# Swaps in a nanobody designed against a MarR family regulator

The target was a DNA-binding MarR family transcriptional regulator from the Terrabacteria group.

Target sequence: MAHPRWLDEEQQRTWRAYLAATRLVFERVERQMQSDSGMPQAYYEILVRLSEAPEHTLRMSLLATSSLSSRSRVSHAVARMEESGWIRRRSCPTDRRGQLAELTDEGMRVLREAAPGHATTVQEVLFDGLSPGQQAALLDVGEALVAHLSTGRTWPADDDSGSCPDDDAPGAEGCPDDSATG

Starting nanobody, numbered sequentially rather than by an antibody scheme: EVKLVESGGGLVQPGGSLRLSCAASGGSVLYYRVGWYRQTPGKQRDLVADIYREGALKYGDSVKGRFTISRDNTKNTVYLQMNSLKPEDTAVYYCARKDGHFAFGFGPGETYWGQGTQVTVSS

Backbone model:
């Protein structure tokens, strides 16, 4: 068995501060979204991702991977959001297992209504509590960690492009216009 | 400061290949929609290829199957591999970052452009 590299005293202090800070920030953000907009933060994040996707549409598999949440939790959230009229699901005709999630006009309206309160909360719980120097350090650390934890791999991966496989027909990018009924 | 620097353009014969690079600063390419557009004189900039934050891809119809967009987050760079080049591909190619209205601080949805790199496909 390899010898473990235990954290030294400074690393332990840093780790504990990081854990406490991130938990408190995200707990407050979650609470504010629930209170102000009546939705979980996870739903808001799905709305944002779809709003920024091509044709406001992404494969369900990509939503699950990019959200750092379990596939079952993302599937459950999308089903609930579809019941609310915020998302519409449809099948990929060229991939029998692929499902797409599309942001509706109502979902976009809900997103626009929720965004200002969310932005205010982020300002209050994170940036208002930090000096300009601390904000710059947070950016530097955040970017360093992202670079470190990312492999530098080319995106997309072979079969995880976030859209349906293309066909050769002109006019239909990413997905055919017909969904297969299951 | 958001900055996009294109490179890799040049003169190539029909059927040839080029690879364009877009070195980005002012944010990780993983956070944003980044893509390539091209423009001929007197025309608007046309989409060539986009890679979205989540990794979804979009290509213009005329380049599908010949061009490939990719990104390398370690180098914070987006690439456009252009194969089977045609005279019609002659244009200035621009890298662009398109911020969403609701992403990363909920701003007004800006588009940032590089300076462009010339690609000329000529016999």
């Amino acid at each position: 068995m390899a010898h473990p590299r235990w954290l030294d005293e400074e690393q332990q202090r840093t780790w504990r501060a990081y854990l406490a800070a991130t938990r408190l920030v995200f707990e407050r953000v979650e609470r504010q979204m629930q209170s102000d907009s009546g939705m979980p933060q996870a739903y808001y994040e799905i709305l944002v991702r779809l709003s920024e996707a091509p044709e406001h549409t992404l494969r369900m598999s990509l939503l699950a991977t990019s959200s750092l949440s379990s596939r079952s939790r993302v599937s459950h959230a999308v089903a609930r959001m579809e019941e609310s009229g915020w998302i519409r699901r449809r099948s990929c005709p060229t991939d029998r297992r692929g499902q797409l999630a599309e942001l509706t006009d109502e979902g976009m309206r809900v997103l626009r209504e929720a965004a200002p309160g969310h932005a205010t909360t982020v300002q209050e719980v994170l940036f208002d509590g930090l000096s300009p120097g601390q904000q710059a350090a947070l950016l530097d650390v955040g970017e360093a960690l992202v670079a470190h934890l990312s492999t530098g791999r080319t995106w997309p991966a072979d079969d995880d492009s976030g859209s349906c496989p293309d066909d050769d027909a002109p006019g239909a990018e990413g997905c055919p216009d017909d969904s297969a009924t299951g | 400061e958001v900055k996009l620097v294109e490179s890799g353009g040049g003169l190539v014969q029909p059927g040839g290949s080029l690879r364009l690079s877009c070195a980005a600063s002012g944010g990780s390419v993983l956070y944003y929609r980044v893509g390539w557009y091209r423009q001929t004189p007197g025309k608007q900039r046309d989409l060539v290829a986009d890679i979205y934050r989540e990794g979804a891809l979009k290509y213009g119809d005329s380049v599908k199957g010949r061009f490939t967009i990719s990104r390398d987050n370690t180098k914070n760079t987006v690439y456009l591999q252009m194969n089977s080049l045609k005279p019609e591909d002659t244009a200035v190619y621009y890298c662009a970052r398109k911020d969403g209205h609701f992403a990363f601080g909920f701003g007004p949805g800006e588009t940032y452009w590089g300076q462009g790199t010339q690609v000329t496909v000529s016999s």

All structures and outcomes here were predicted by a model, and none was measured experimentally.

## 1. Y52N

The binder's Tyr52, in the CDR2 loop, lay against target Glu52, Ala53 and Pro54. Swapping it for asparagine was predicted to be very harmful, so the starting design remained the reference, the best design so far. The variant could not be placed reliably, perhaps because a small amide cannot replace a broad aromatic ring.

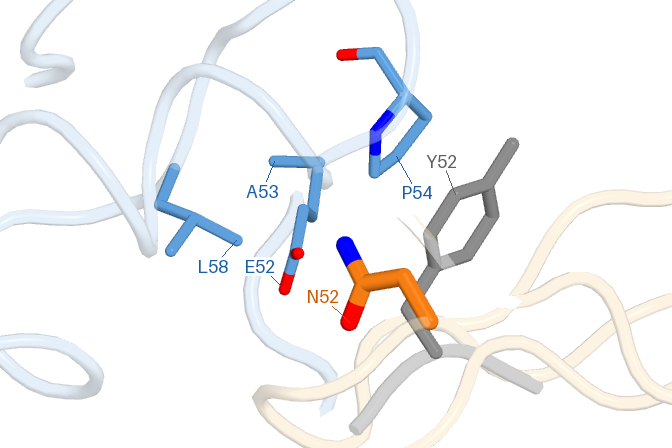
Y52N laid onto the earlier pose, with the old side chain gray, the new one orange, and target Glu52, Ala53, Pro54 and Leu58 blue. Each close-up shows one of several predicted models, with close polar atoms joined by dashes; the description keeps to bonds found in a majority of the models.

## 2. Y52V and A103N

This variant replaced binder Tyr52 with valine and CDR3's Ala103, whose backbone hydrogen-bonded to target Glu52, with asparagine. By the model, it was far less likely to bind. No trustworthy pose emerged, and neither swap could be blamed alone.

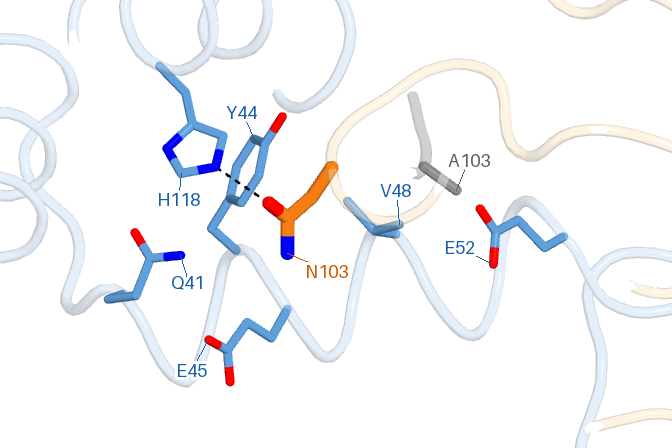
A103N near target Tyr44, Val48, Glu52 and His118.

## 3. R53E

Arg53 in CDR2 formed a salt bridge with target Glu52 while sitting near the like charge of target Arg49. With glutamate there, the modelled interaction got weaker. The pose was uncertain, but reversing the charge probably turned attraction to Glu52 into repulsion.

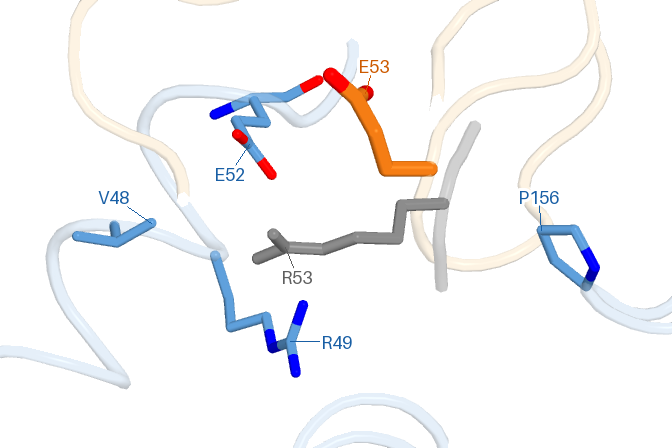
R53E with target Val48, Arg49, Glu52 and Pro156.

## 4. S28L

CDR1's Ser28 only grazed Glu143 and Val146 on a target helix. Leucine was predicted to be helpful, and this variant became the reference. Leu28 packed against both residues, suggesting that a larger nonpolar side chain covered the helix better. Binder Leu30 also reached target Val146, while binder Phe106 left target Ala119.

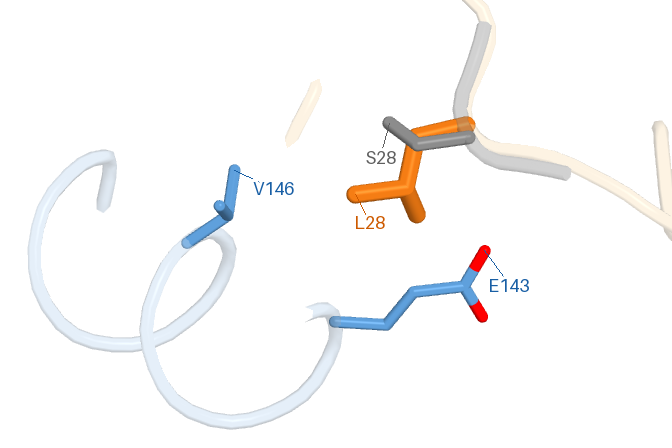
S28L beside target Glu143 and Val146.

## 5. K58V

Lys58 in CDR2 had no lasting target contact in the reference, though it had paired with target Glu55 in the starting design. Valine was predicted to be harmless but was not kept. It met target Pro54 in a shifted pose, so an added contact need not bring a gain.

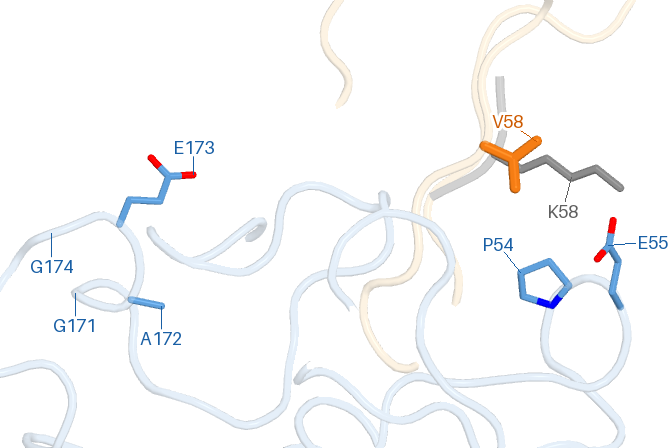
K58V near target Pro54 and Glu55.

## 6. E54A

CDR2's Glu54 touched target Arg49, Leu58, Leu62 and Ser66, forming a salt bridge with the arginine. Trimming it to alanine strengthened the modelled interaction and gave a new reference. The pose moved, and Ala54 retained only target Leu58. Holding a charge beside two leucines may have cost more than the salt bridge repaid.

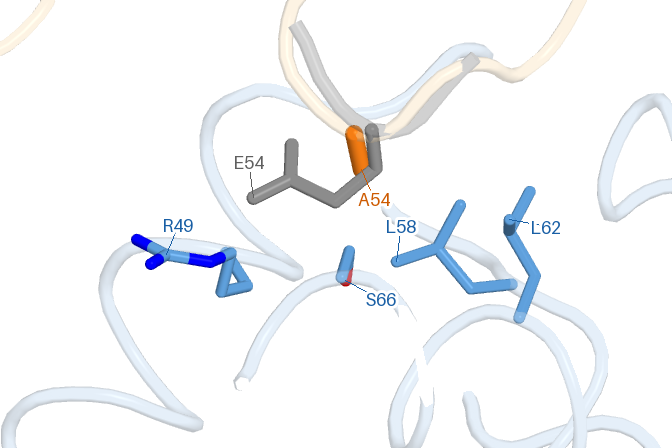
E54A among target Arg49, Leu58, Leu62 and Ser66.

## 7. H101G

His101 in CDR3 made no consistent contact with the target. The glycine variant was more likely to bind, by the model, and was carried forward. Gly101 merely brushed target Glu52, but the binder resettled and its Phe106 gained target Ala115. Glycine's small size or flexibility may have let the loop fit better.

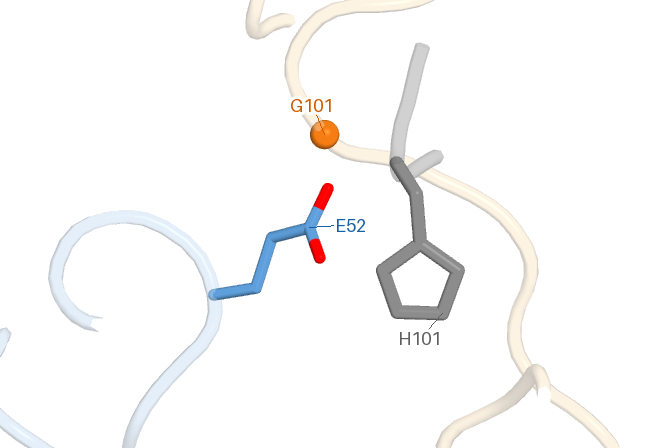
H101G with target Glu52.

## 8. F102K

CDR3's Phe102 rested on His118 in a target helix. The swap to lysine was predicted to be harmful. In the altered pose, Lys102 found no steady partner and binder Phe106 lost target Leu111. A charged side chain probably suited this largely nonpolar patch poorly.

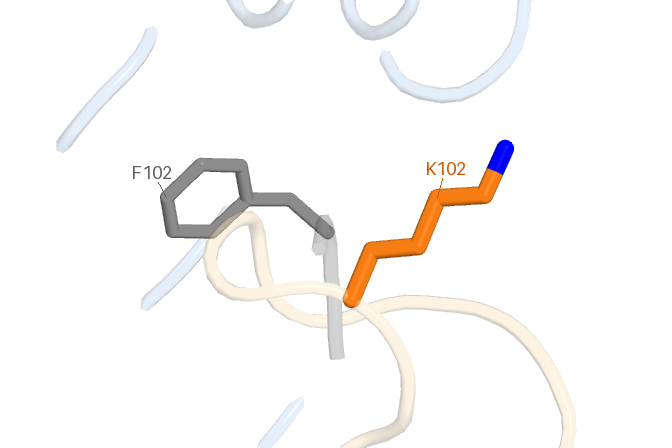
F102K, with the old binder laid onto the new pose and no target residue near enough to draw.

## 9. A56L

Ala56 in CDR2 sat against Pro54 in a target loop. Enlarging it to leucine made the modelled interaction much weaker. Leu56 reached target Leu58 and Leu62 as well as Pro54, but the pose changed. The extra bulk likely pushed the binder out of a better arrangement.

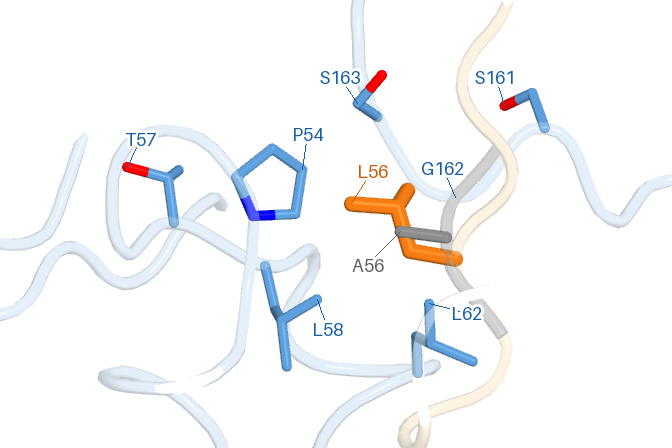
A56L near target Pro54, Thr57, Leu58 and Leu62.

## 10. Y52M and A56F

Binder Tyr52, on target Ala53 and Pro54, became methionine, while binder Ala56, on the same proline, became phenylalanine. The pair was predicted to be very harmful, and the model settled on no dependable pose. Losing the ring at 52, crowding at 56, or both could have been responsible.

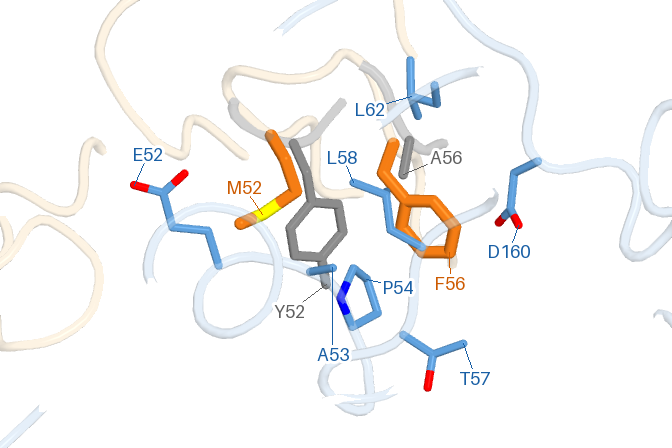
Y52M and A56F around target Glu52, Ala53, Pro54 and Leu58.

## 11. R53N

Binder Arg53, still bridging to target Glu52 near target Arg49, was swapped for asparagine. Binding became less likely, by the model. Asn53 hydrogen-bonded to Glu52, probably a poor substitute for a charge pair. As the pose shifted, binder Phe102 gained target Leu111 and Arg112, while binder Phe106 lost target Leu111 and Ala115.

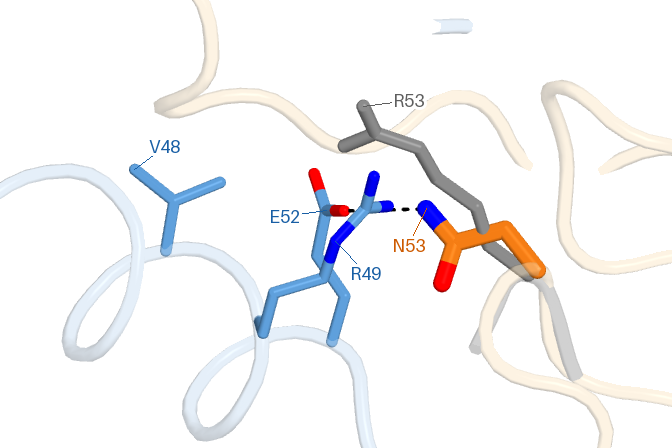
R53N with target Val48, Arg49 and Glu52.

## 12. L57R

CDR2's Leu57 made only glancing contact with target Pro156. Arginine left the modelled interaction about the same, and the reference stood. Arg57 formed a salt bridge with target Asp160 and a hydrogen bond to the backbone of target Asp158. Binder Leu30 and Asn73 also engaged target Trp155, and binder Arg71 paired with Asp158. These contacts did not explain the lack of gain.

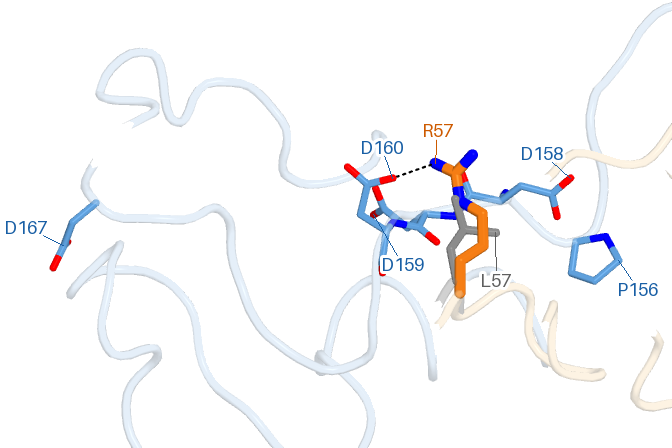
L57R near target Pro156, Asp158 and Asp160.

## 13. Y31F and F102L

CDR1's Tyr31, against target Glu143, became phenylalanine, and CDR3's Phe102, against target His118, became leucine. Together the swaps were predicted to be helpful, and both entered the reference. Binder Phe31 and Leu30 now lay on target Val146, and Leu102 covered target Ala115 and Ala119. Nonpolar fit may have improved at either site, but the credit could not be divided.

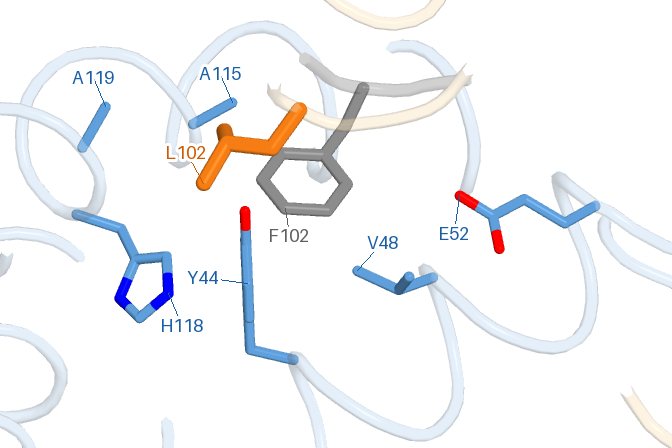
F102L among target Val48, Ala115, His118 and Ala119.

## 14. F31H

The binder's new Phe31 leaned on target Val146. Histidine was about as likely to bind, by the model, and was not adopted. His31 scarcely reached the valine, suggesting that close packing here mattered little.

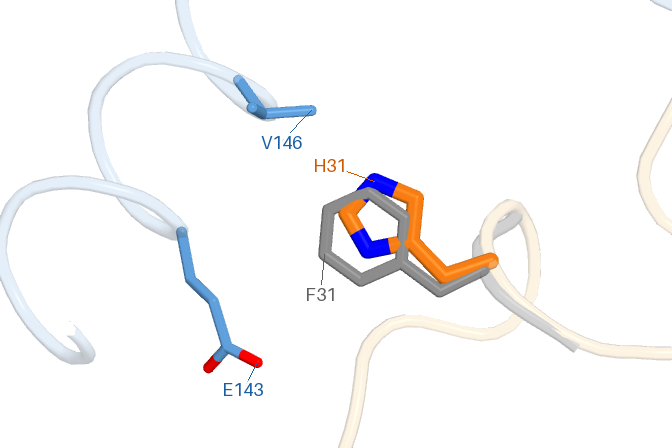
F31H beside target Glu143 and Val146.

## 15. G107E

Gly107 in CDR3 lightly touched Arg112 on a target helix. Glutamate was predicted to be harmless, leaving the reference unchanged. Glu107 formed a salt bridge with that arginine, whose benefit may have been offset by the cost of pulling both charges away from water.

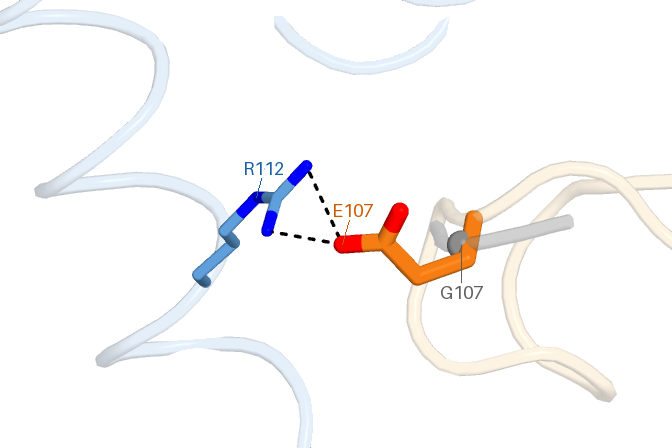
G107E with target Arg112.

## 16. Y52T

Binder Tyr52 still covered target Ala53 and Pro54. With threonine in its place, the modelled interaction got far weaker. Thr52 only skimmed those residues and target Glu52. The binder moved, its Ile51 meeting target Trp155 and its Thr74 target Thr151, while its Ala56, Leu102 and Phe106 lost target Pro54, Ala119 and Val48, respectively. The tyrosine seemed to position both CDR2 and CDR3.

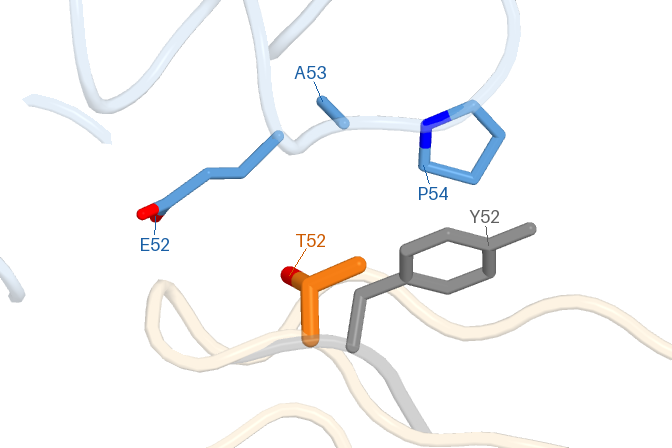
Y52T with target Glu52, Ala53 and Pro54.

## 17. L102W

Binder Leu102 lay over target Ala115 and Ala119. Tryptophan made little difference to the modelled interaction and was not retained. Trp102 met target Val48 in a changed pose, while binder Phe106 lost that valine and binder Leu30 lost target Val146. The gains and losses may have cancelled.

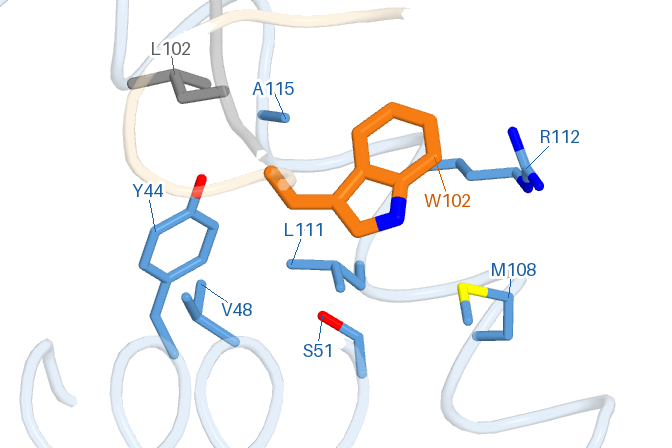
L102W among target Tyr44, Val48, Leu111 and Ala115.

## 18. L57T

Binder Leu57 now just brushed target Ser161. Threonine was predicted to be harmless, and the reference stayed. The pose shifted and Thr57 held no stable contact. As with arginine, the result suggested that little depended on this side chain.

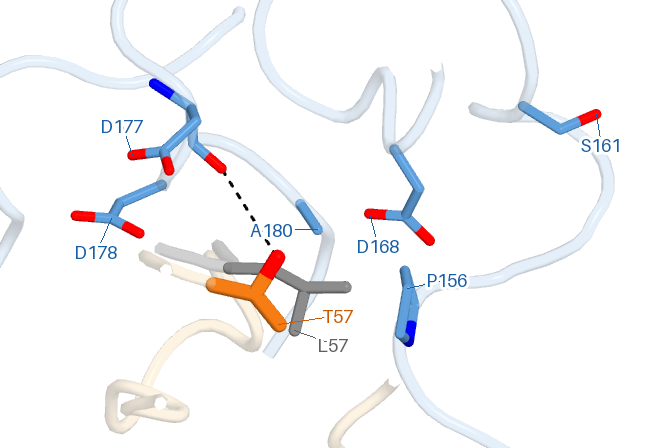
L57T near target Pro156 and Ser161.

## The final design and what the predictions favored

The best design was variant 13, which carried S28L, Y31F, E54A, H101G and F102L. By the model, it was far more likely to bind than the start, and its interface was predicted with confidence.

Final sequence: EVKLVESGGGLVQPGGSLRLSCAASGGLVLFYRVGWYRQTPGKQRDLVADIYRAGALKYGDSVKGRFTISRDNTKNTVYLQMNSLKPEDTAVYYCARKDGGLAFGFGPGETYWGQGTQVTVSS

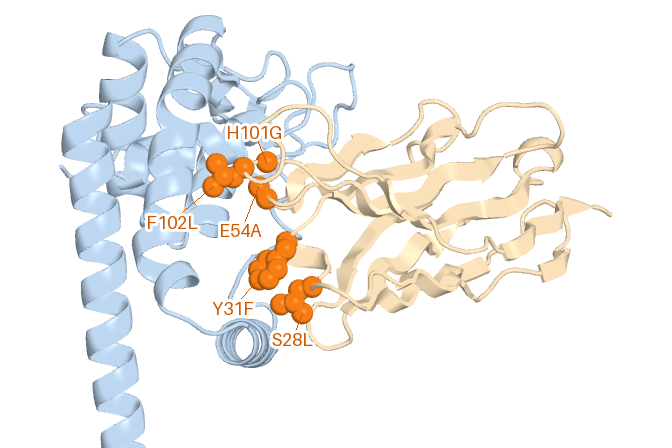
The whole final complex, with the target pale blue, the binder pale orange, and side chains that differ from the start as orange spheres.

In CDR2, the predictions favored tyrosine at 52 over target Ala53 and Pro54, arginine at 53 to pair with target Glu52, and small alanines at 54 and 56. In CDR1, they favored leucine at 28, joining binder Leu30 and Phe31 around target Val146. In CDR3, they favored glycine at 101 and a nonpolar side chain at 102. Binder Phe106, never swapped, packed on target Val48, Leu111 and Ala115.

Binder positions 31, 57, 58 and 107 tolerated the swaps tried, and new salt bridges at 57 and 107 brought no clear predicted gain. The changes to avoid, by the model, were removing the ring at 52, giving up the positive charge at 53, adding bulk at 56, and placing glutamate at 54 or lysine at 102.